Editing a nanobody against a bacterial rhodanese-like protein

The target is a rhodanese-like domain-containing protein from bacteria.

Target sequence: MLIVDTMPKKDSYDKEHIPGAVQFEFPIEEMKEMSAEQQAAFGKLLGADKARLIVVYCGFPKCGRSHNGAVWAKKLGYANVVRYVGGIKAWNEADYPVAKEQ

Starting nanobody, numbered sequentially like the target: QVQLQESGGGLVQAGGSLRLSCTASGRTSDIAIMGWFRQAPGKDREFVAAIFASDGSTDNAGSVKGRFTISRDNAKNTVYLQMNSLKPEDTAVYYCAAFVLSSDGGNYYFLYWGQGTQVTVSS

Modelled complex:
Amino acid sequence: MLIVDTMPKKDSYDKEHIPGAVQFEFPIEEMKEMSAEQQAAFGKLLGADKARLIVVYCGFPKCGRSHNGAVWAKKLGYANVVRYVGGIKAWNEADYPVAKEQ
Amino acid sequence: QVQLQESGGGLVQAGGSLRLSCTASGRTSDIAIMGWFRQAPGKDREFVAAIFASDGSTDNAGSVKGRFTISRDNAKNTVYLQMNSLKPEDTAVYYCAAFVLSSDGGNYYFLYWGQGTQVTVSS
């Protein structure tokens, strides 16, 4: 399983993220195009196992970043992509542990 | 550790309905996600639906959206998969899965599987 935080690194991920999550920023607005360079970078992050479970999230239910992350993971051929719609807000409200970068 | 027990599988005609159940036991307090996956003969296991313990939010695979609904009874540590408008393509072994938080701050997620329950949809 891989957990992907779709929020900005410096302003969000480094300060607080779901433990074990990796980071790849997606925009809030619908991302209809993704450059070949960005697709290669995202594919490298997601890894060679196209059947692995990928969980994507962002800050809250109306955040478009995780929708873009889910759409593009599926377009890259990942079969098992789940969107955690509640995001880091719901995670905090459940009083689950969080991680940060030093 | 967590144990998962599925039930509710069986034989049903196309267009019919089934409700699967999955009851979690053991150390259930750290379950962050419960979900359903399925595996048809000769195919890879595929995601069907998930429910998040944090807020009860759900996500469904596109192939079952509008037909399948995942739900949870927190008091019973049980999740359900309501399957409507069943098609022969839905024939598979359905597995319950639980994603459990590591107590050491997230270096591990433990993934637990049920034994599976067969769903067969006849034309």

All structures and effects on binding described here come from computation, with none measured at the bench.

The first variant makes the edit S54→V in the nanobody's CDR2, and predicted affinity decreases. S54 hydrogen-bonds to the target's Y84 and rests against its Y96. Valine touches both, along with the target's W91, but has no hydroxyl with which to keep the bond. Nearby, the binder's D55 picks up a hydrogen bond to Y84, while the binder's L101 loses contact with W91 and Y96. The added greasy surface apparently does not pay for what it disturbs. The starting design remains the incumbent, the best design so far and the one to which each new edit is applied.

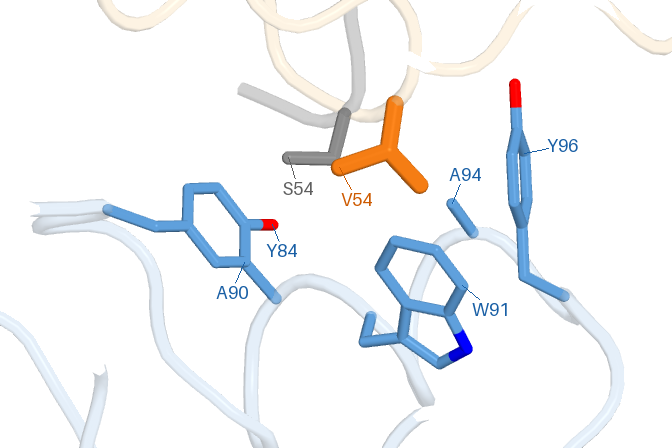
S54→V beside target Y84, W91 and Y96, with the old side chain in gray, the new one in orange and target residues in blue. The close-ups each come from a single predicted structure, whose polar contacts are dashed; the text counts only contacts that most of the models share.

The edit L101→G, in CDR3, is expected to hurt badly. Leucine lies against the target's aromatic W91 and Y96, whereas the glycine variant cannot be placed on the target with confidence. Glycine removes the side chain and also loosens the backbone, so lost packing and a floppier loop could both contribute.

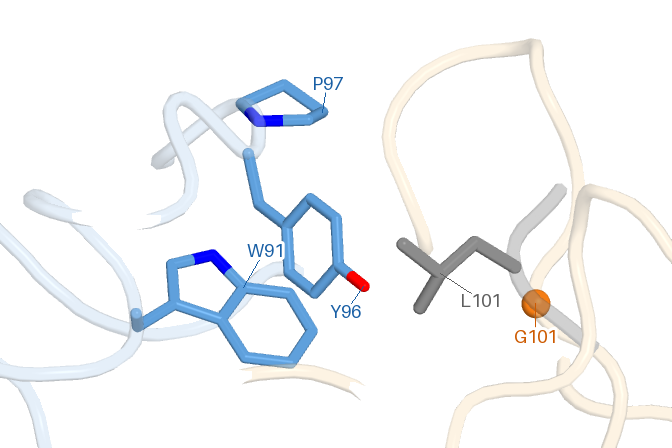
L101→G with target W91, Y96 and P97.

With Y109→V, also in CDR3, predicted affinity decreases sharply. The tyrosine covers the target's M1, I3 and P19 and makes a hydrogen bond to the backbone of P19. No reliable pose emerges with valine. A short, branched side chain probably cannot stand in for a ring that spans a nonpolar patch and carries a polar tip.

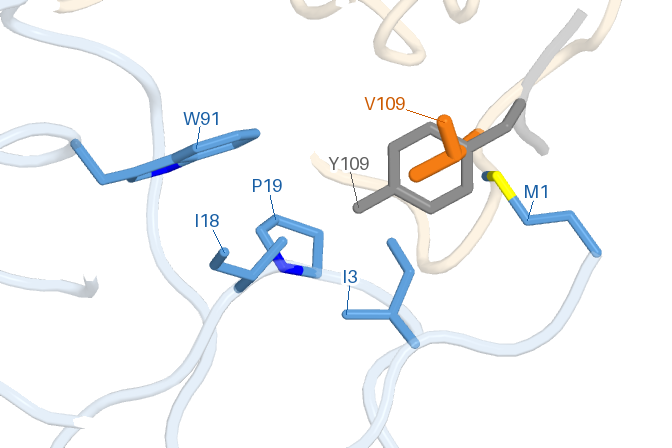
Y109→V among target M1, I3, I18, P19 and W91.

Back in CDR2, D59→F brings a large decrease in predicted affinity. The aspartate sits against the target's V82 and R83 and hydrogen-bonds to the R83 backbone. Phenylalanine touches the same residues and reaches Y84, but cannot make that bond. The pose also shifts: CDR1 gains contacts, while the binder's framework residues F37 and F47 lose, respectively, packing on target L53 and a backbone hydrogen bond to target N80. The ring seems to trade a specific polar attachment for a poorer overall fit.

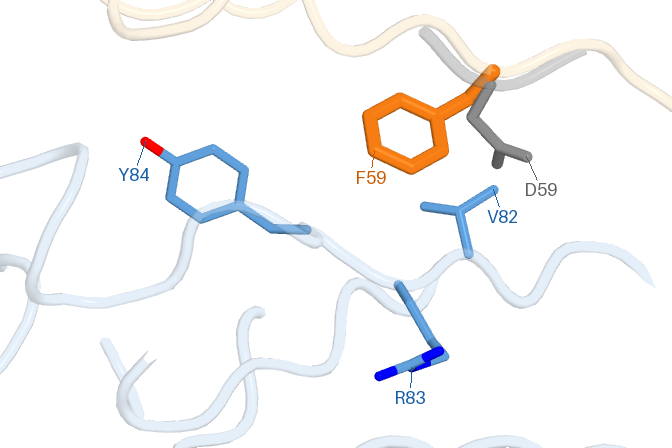
D59→F near target V82, R83 and Y84, with the old binder laid onto the new pose.

The next variant, G105→Y in CDR3, is expected to hurt. Neither the glycine nor the tyrosine keeps a steady contact with the target, so contacts do not explain the result. The loop may need glycine's freedom to bend, though that is only a guess.

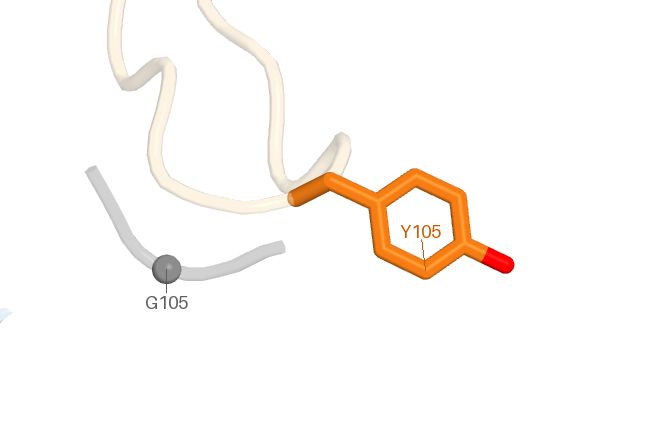
G105→Y, with the old binder laid onto the new pose and no target residue close enough to draw.

Predicted affinity increases with F99→L, near the base of CDR3. Phenylalanine touches the target's M1 and L53, and leucine keeps only M1. Losing a contact is not an obvious route to improvement, but a smaller, more flexible hydrophobic side chain may let the surrounding residues settle more comfortably. This variant becomes the incumbent, and L99 is carried forward.

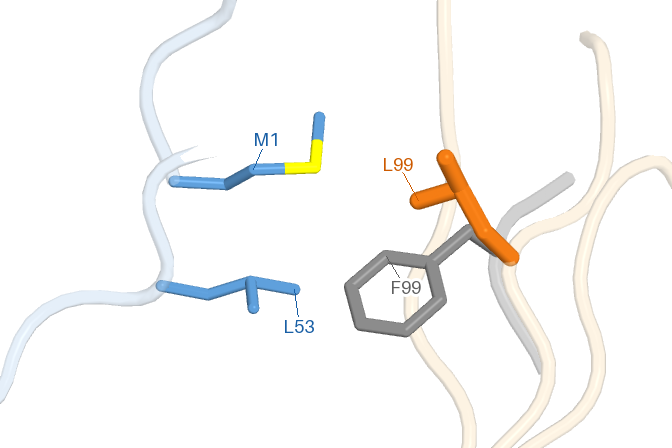
F99→L with target M1 and L53.

On that background, D59→L is expected to hurt severely. Where aspartate hydrogen-bonds to the backbone of target R83, leucine offers only hydrocarbon, and the model finds no convincing pose. Leucine is close to aspartate in size and shape, so taken with the phenylalanine variant, this suggests that the position needs particular chemistry and that filling the space is not enough.

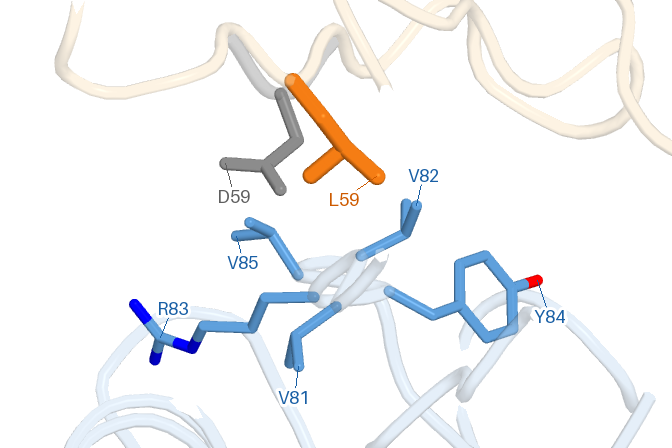
D59→L beside target V82, R83 and Y84, with the variant laid onto the earlier design's pose.

For S54→D, predicted affinity decreases steeply. In the incumbent, serine hydrogen-bonds to target Y84 and touches target A90 and Y96. Aspartate keeps all of this and adds packing against Y84, so the contacts alone give no warning. A plausible cost is that a charged group must shed water to sit among these largely nonpolar side chains, right next to the binder's own negative D55. Keeping the hydrogen bond evidently does not suffice.

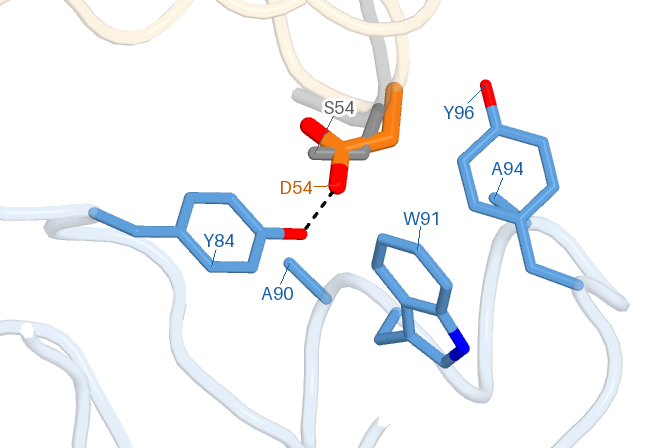
S54→D among target Y84, A90, W91 and Y96.

In CDR1, the edit A32→V is expected to help. Alanine only grazes the target's Y96, while valine packs against both Y96 and W91, and the binder's L101 gains contact with target P97. The extra methyl groups likely fill a gap beside the aromatic rings without introducing a polar group that needs a partner. The incumbent now carries V32 together with L99.

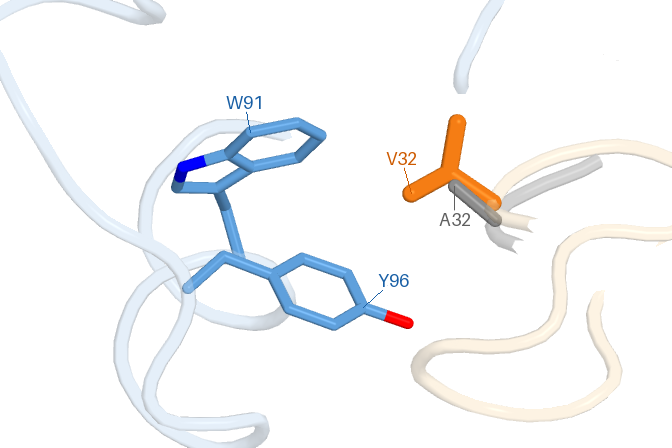
A32→V against target W91 and Y96.

Shortening a CDR3 side chain with L101→V decreases predicted affinity. Leucine now lies on the target's Y96 and P97, but valine merely brushes W91, and the binder's Y108 loses contact with target G20. Along with the glycine variant, this points to reach as the requirement: valine is suitably hydrophobic, yet seems too short to meet the surface from this position.

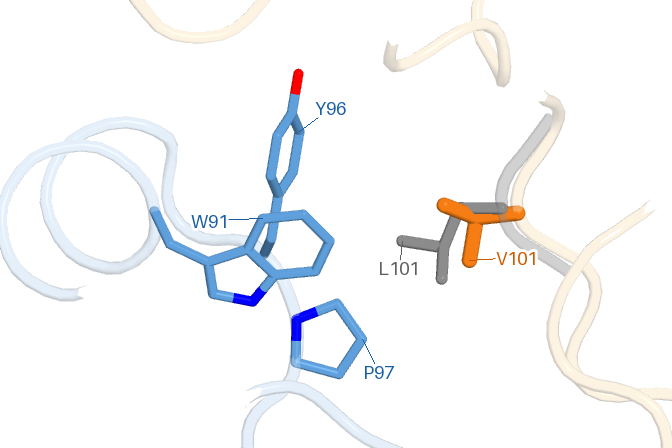
L101→V with target W91, Y96 and P97.

The CDR2 edit F52→D is expected to hurt. Phenylalanine lies along the target's V82, R83 and Y84. Aspartate keeps only Y84 of these and forms hydrogen bonds to the backbone of target V85 and G86. Other contacts rearrange, with the binder's I33, S57 and N107 gaining some, while its L101 leaves target Y96 and its Y108 leaves target P19 and G20. The new hydrogen bonds apparently fail to make up for the missing ring and the disturbance to CDR3.

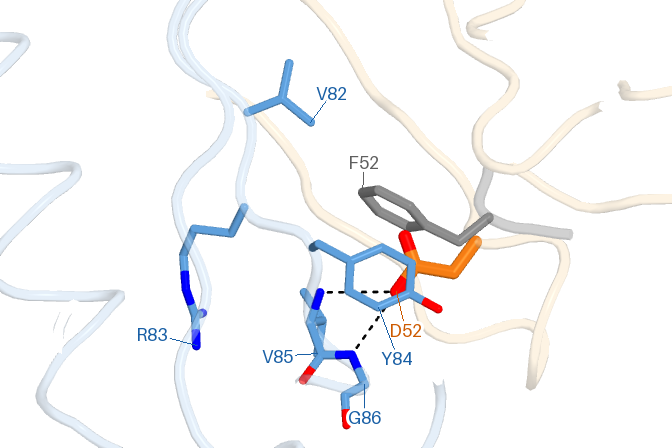
F52→D along target V82, R83, Y84, V85 and G86.

A large decrease in predicted affinity follows S54→I. Isoleucine packs on the target's W91 and Y96 but gives up serine's hydrogen bond to Y84 and its contact with A90. The binder's Y108 again comes away from target P19 and G20. Valine, aspartate and isoleucine have each done worse than serine, which suggests a site suited to a small, uncharged hydrogen-bonding group.

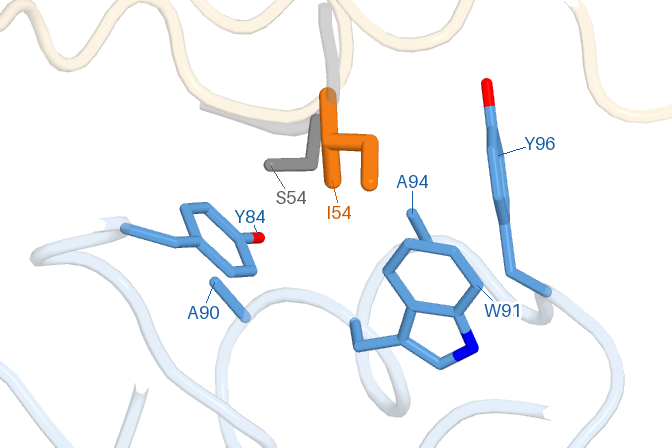
S54→I among target Y84, A90, W91 and Y96.

Predicted affinity increases when CDR1 receives the edit I33→L. Neither side chain does much directly: isoleucine grazes the target's V55, and leucine grazes its V82. The clearer changes are among the neighbors, as the binder's F52 gains packing on V55 and its S54 loses contact with target A90. Moving the branch point of the side chain may let the F52 ring seat better, an indirect benefit. L33 joins V32 and L99 in the incumbent.

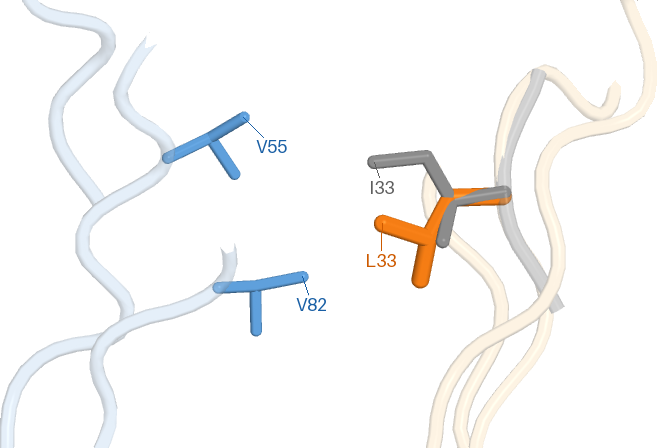
I33→L near target V55 and V82.

Adding a hydroxyl with F52→Y is expected to hurt a great deal. Tyrosine still lies on the target's V82, R83 and Y84 and even gains a hydrogen bond to the R83 backbone, but it loses the contact with target V55. The hydroxyl may push the ring out of its nonpolar seat, or crowd the stretch of backbone that the binder's D59 already uses. As with aspartate here, a new hydrogen bond does not guarantee a better design.

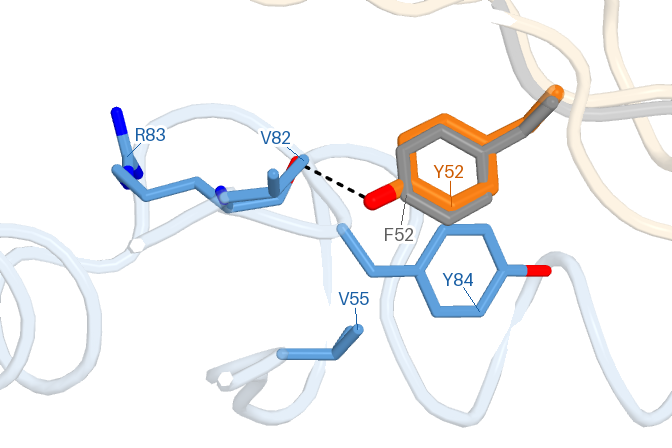
F52→Y with target V55, V82, R83 and Y84.

With L33→Y, predicted affinity decreases substantially. Leucine scarcely meets the target's V82, whereas tyrosine extends to pack on target L53. In the process, the binder's L111 loses its own contact with L53 and the binder's F52 loses target V55. The large ring seems to displace useful neighbors, consistent with position 33 serving mainly to support the residues around it.

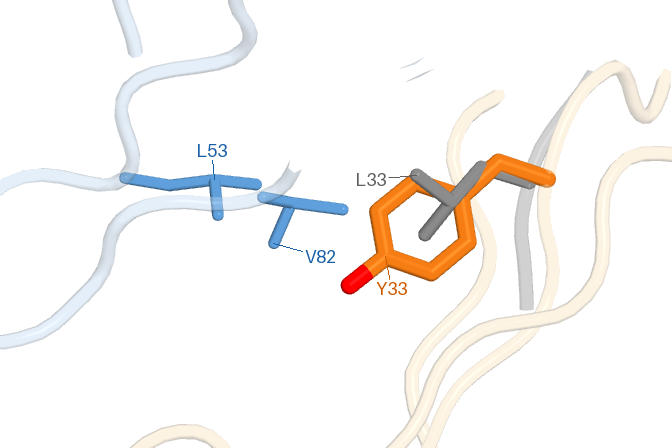
L33→Y near target L53 and V82.

The edit D59→N swaps an acid for its amide, and it is expected to hurt considerably. Aspartate touches target R83 and hydrogen-bonds to its backbone; asparagine does neither and touches target V82 instead. Every replacement tried here lacks both the negative charge and an evident bond to R83, so the carboxylate itself appears to matter. It is a strong hydrogen-bond acceptor and may also benefit from the arginine's nearby positive charge.

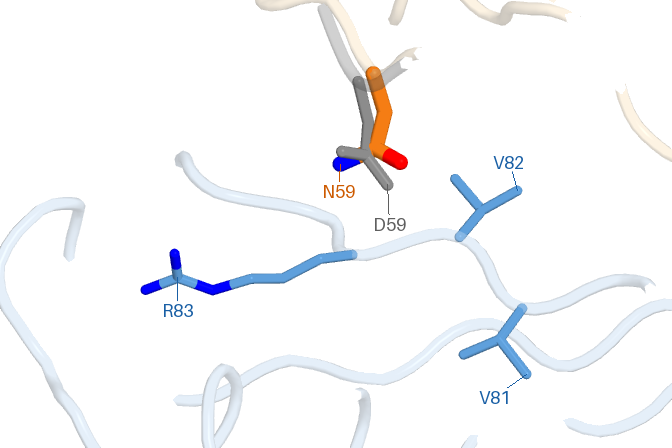
D59→N beside target V81, V82 and R83.

Under the edit F52→L, predicted affinity decreases by a wide margin. Leucine keeps the target's Y84 and adds V85, but lets go of V55, V82 and R83. The binder's S57 also comes to touch V85, and its S54 exchanges target Y96 for A90, suggesting that CDR2 has slid. Aspartate, tyrosine and leucine all fall short, so this site seems to need a broad, flat ring without a polar tip.

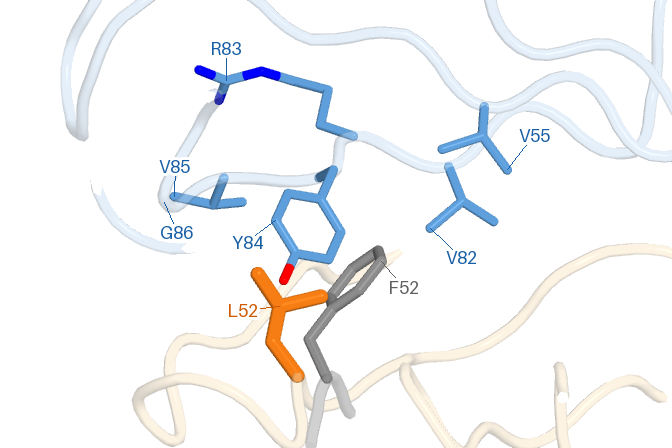
F52→L with target V55, V82, R83, Y84 and V85.

The best design overall is the incumbent carrying F99→L, A32→V and I33→L. Its interface is modelled with confidence, and its predicted affinity is much higher than that of the starting nanobody.

Final sequence: QVQLQESGGGLVQAGGSLRLSCTASGRTSDIVLMGWFRQAPGKDREFVAAIFASDGSTDNAGSVKGRFTISRDNAKNTVYLQMNSLKPEDTAVYYCAALVLSSDGGNYYFLYWGQGTQVTVSS

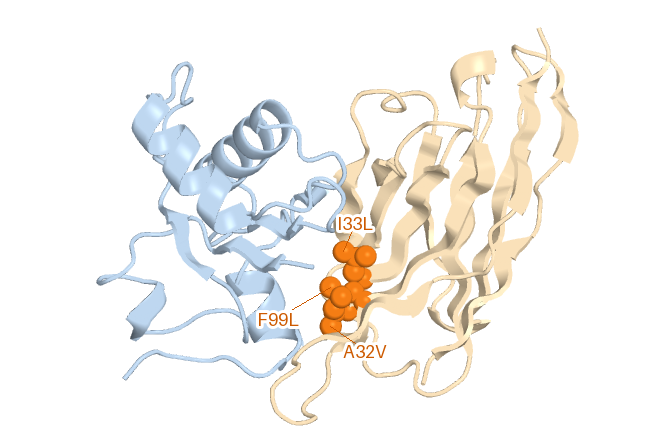
The final complex, with the target in pale blue, the binder in pale orange and the side chains that differ from the start as orange spheres.

For this target, the predictions favor a mostly hydrophobic binder surface with precisely placed polar groups. In CDR2, that means phenylalanine at 52 lying over target V55, V82, R83 and Y84, aspartate at 59 bonding to the target's R83 backbone, and a small, neutral serine at 54 bonding to its Y84. The target's W91, Y96 and P97 patch is best met by valine at binder position 32 and a side chain with leucine's reach at 101. Its M1, I3 and P19 patch favors tyrosine at binder position 109, with leucine at 99 alongside. Leucine at 33 appears to support F52, and glycine is preferred to tyrosine at 105. The binder's F37, R45, F47, D55, Y108 and L111 also contact the target in the final model, but no variant tests them directly.

The predictions argue against bulk or charge at binder position 54, removing the carboxylate at 59, altering the ring at 52, shortening 101 or 109, and placing a large ring at 33. What they reward are modest changes of shape among hydrophobic side chains that leave these main contacts in place.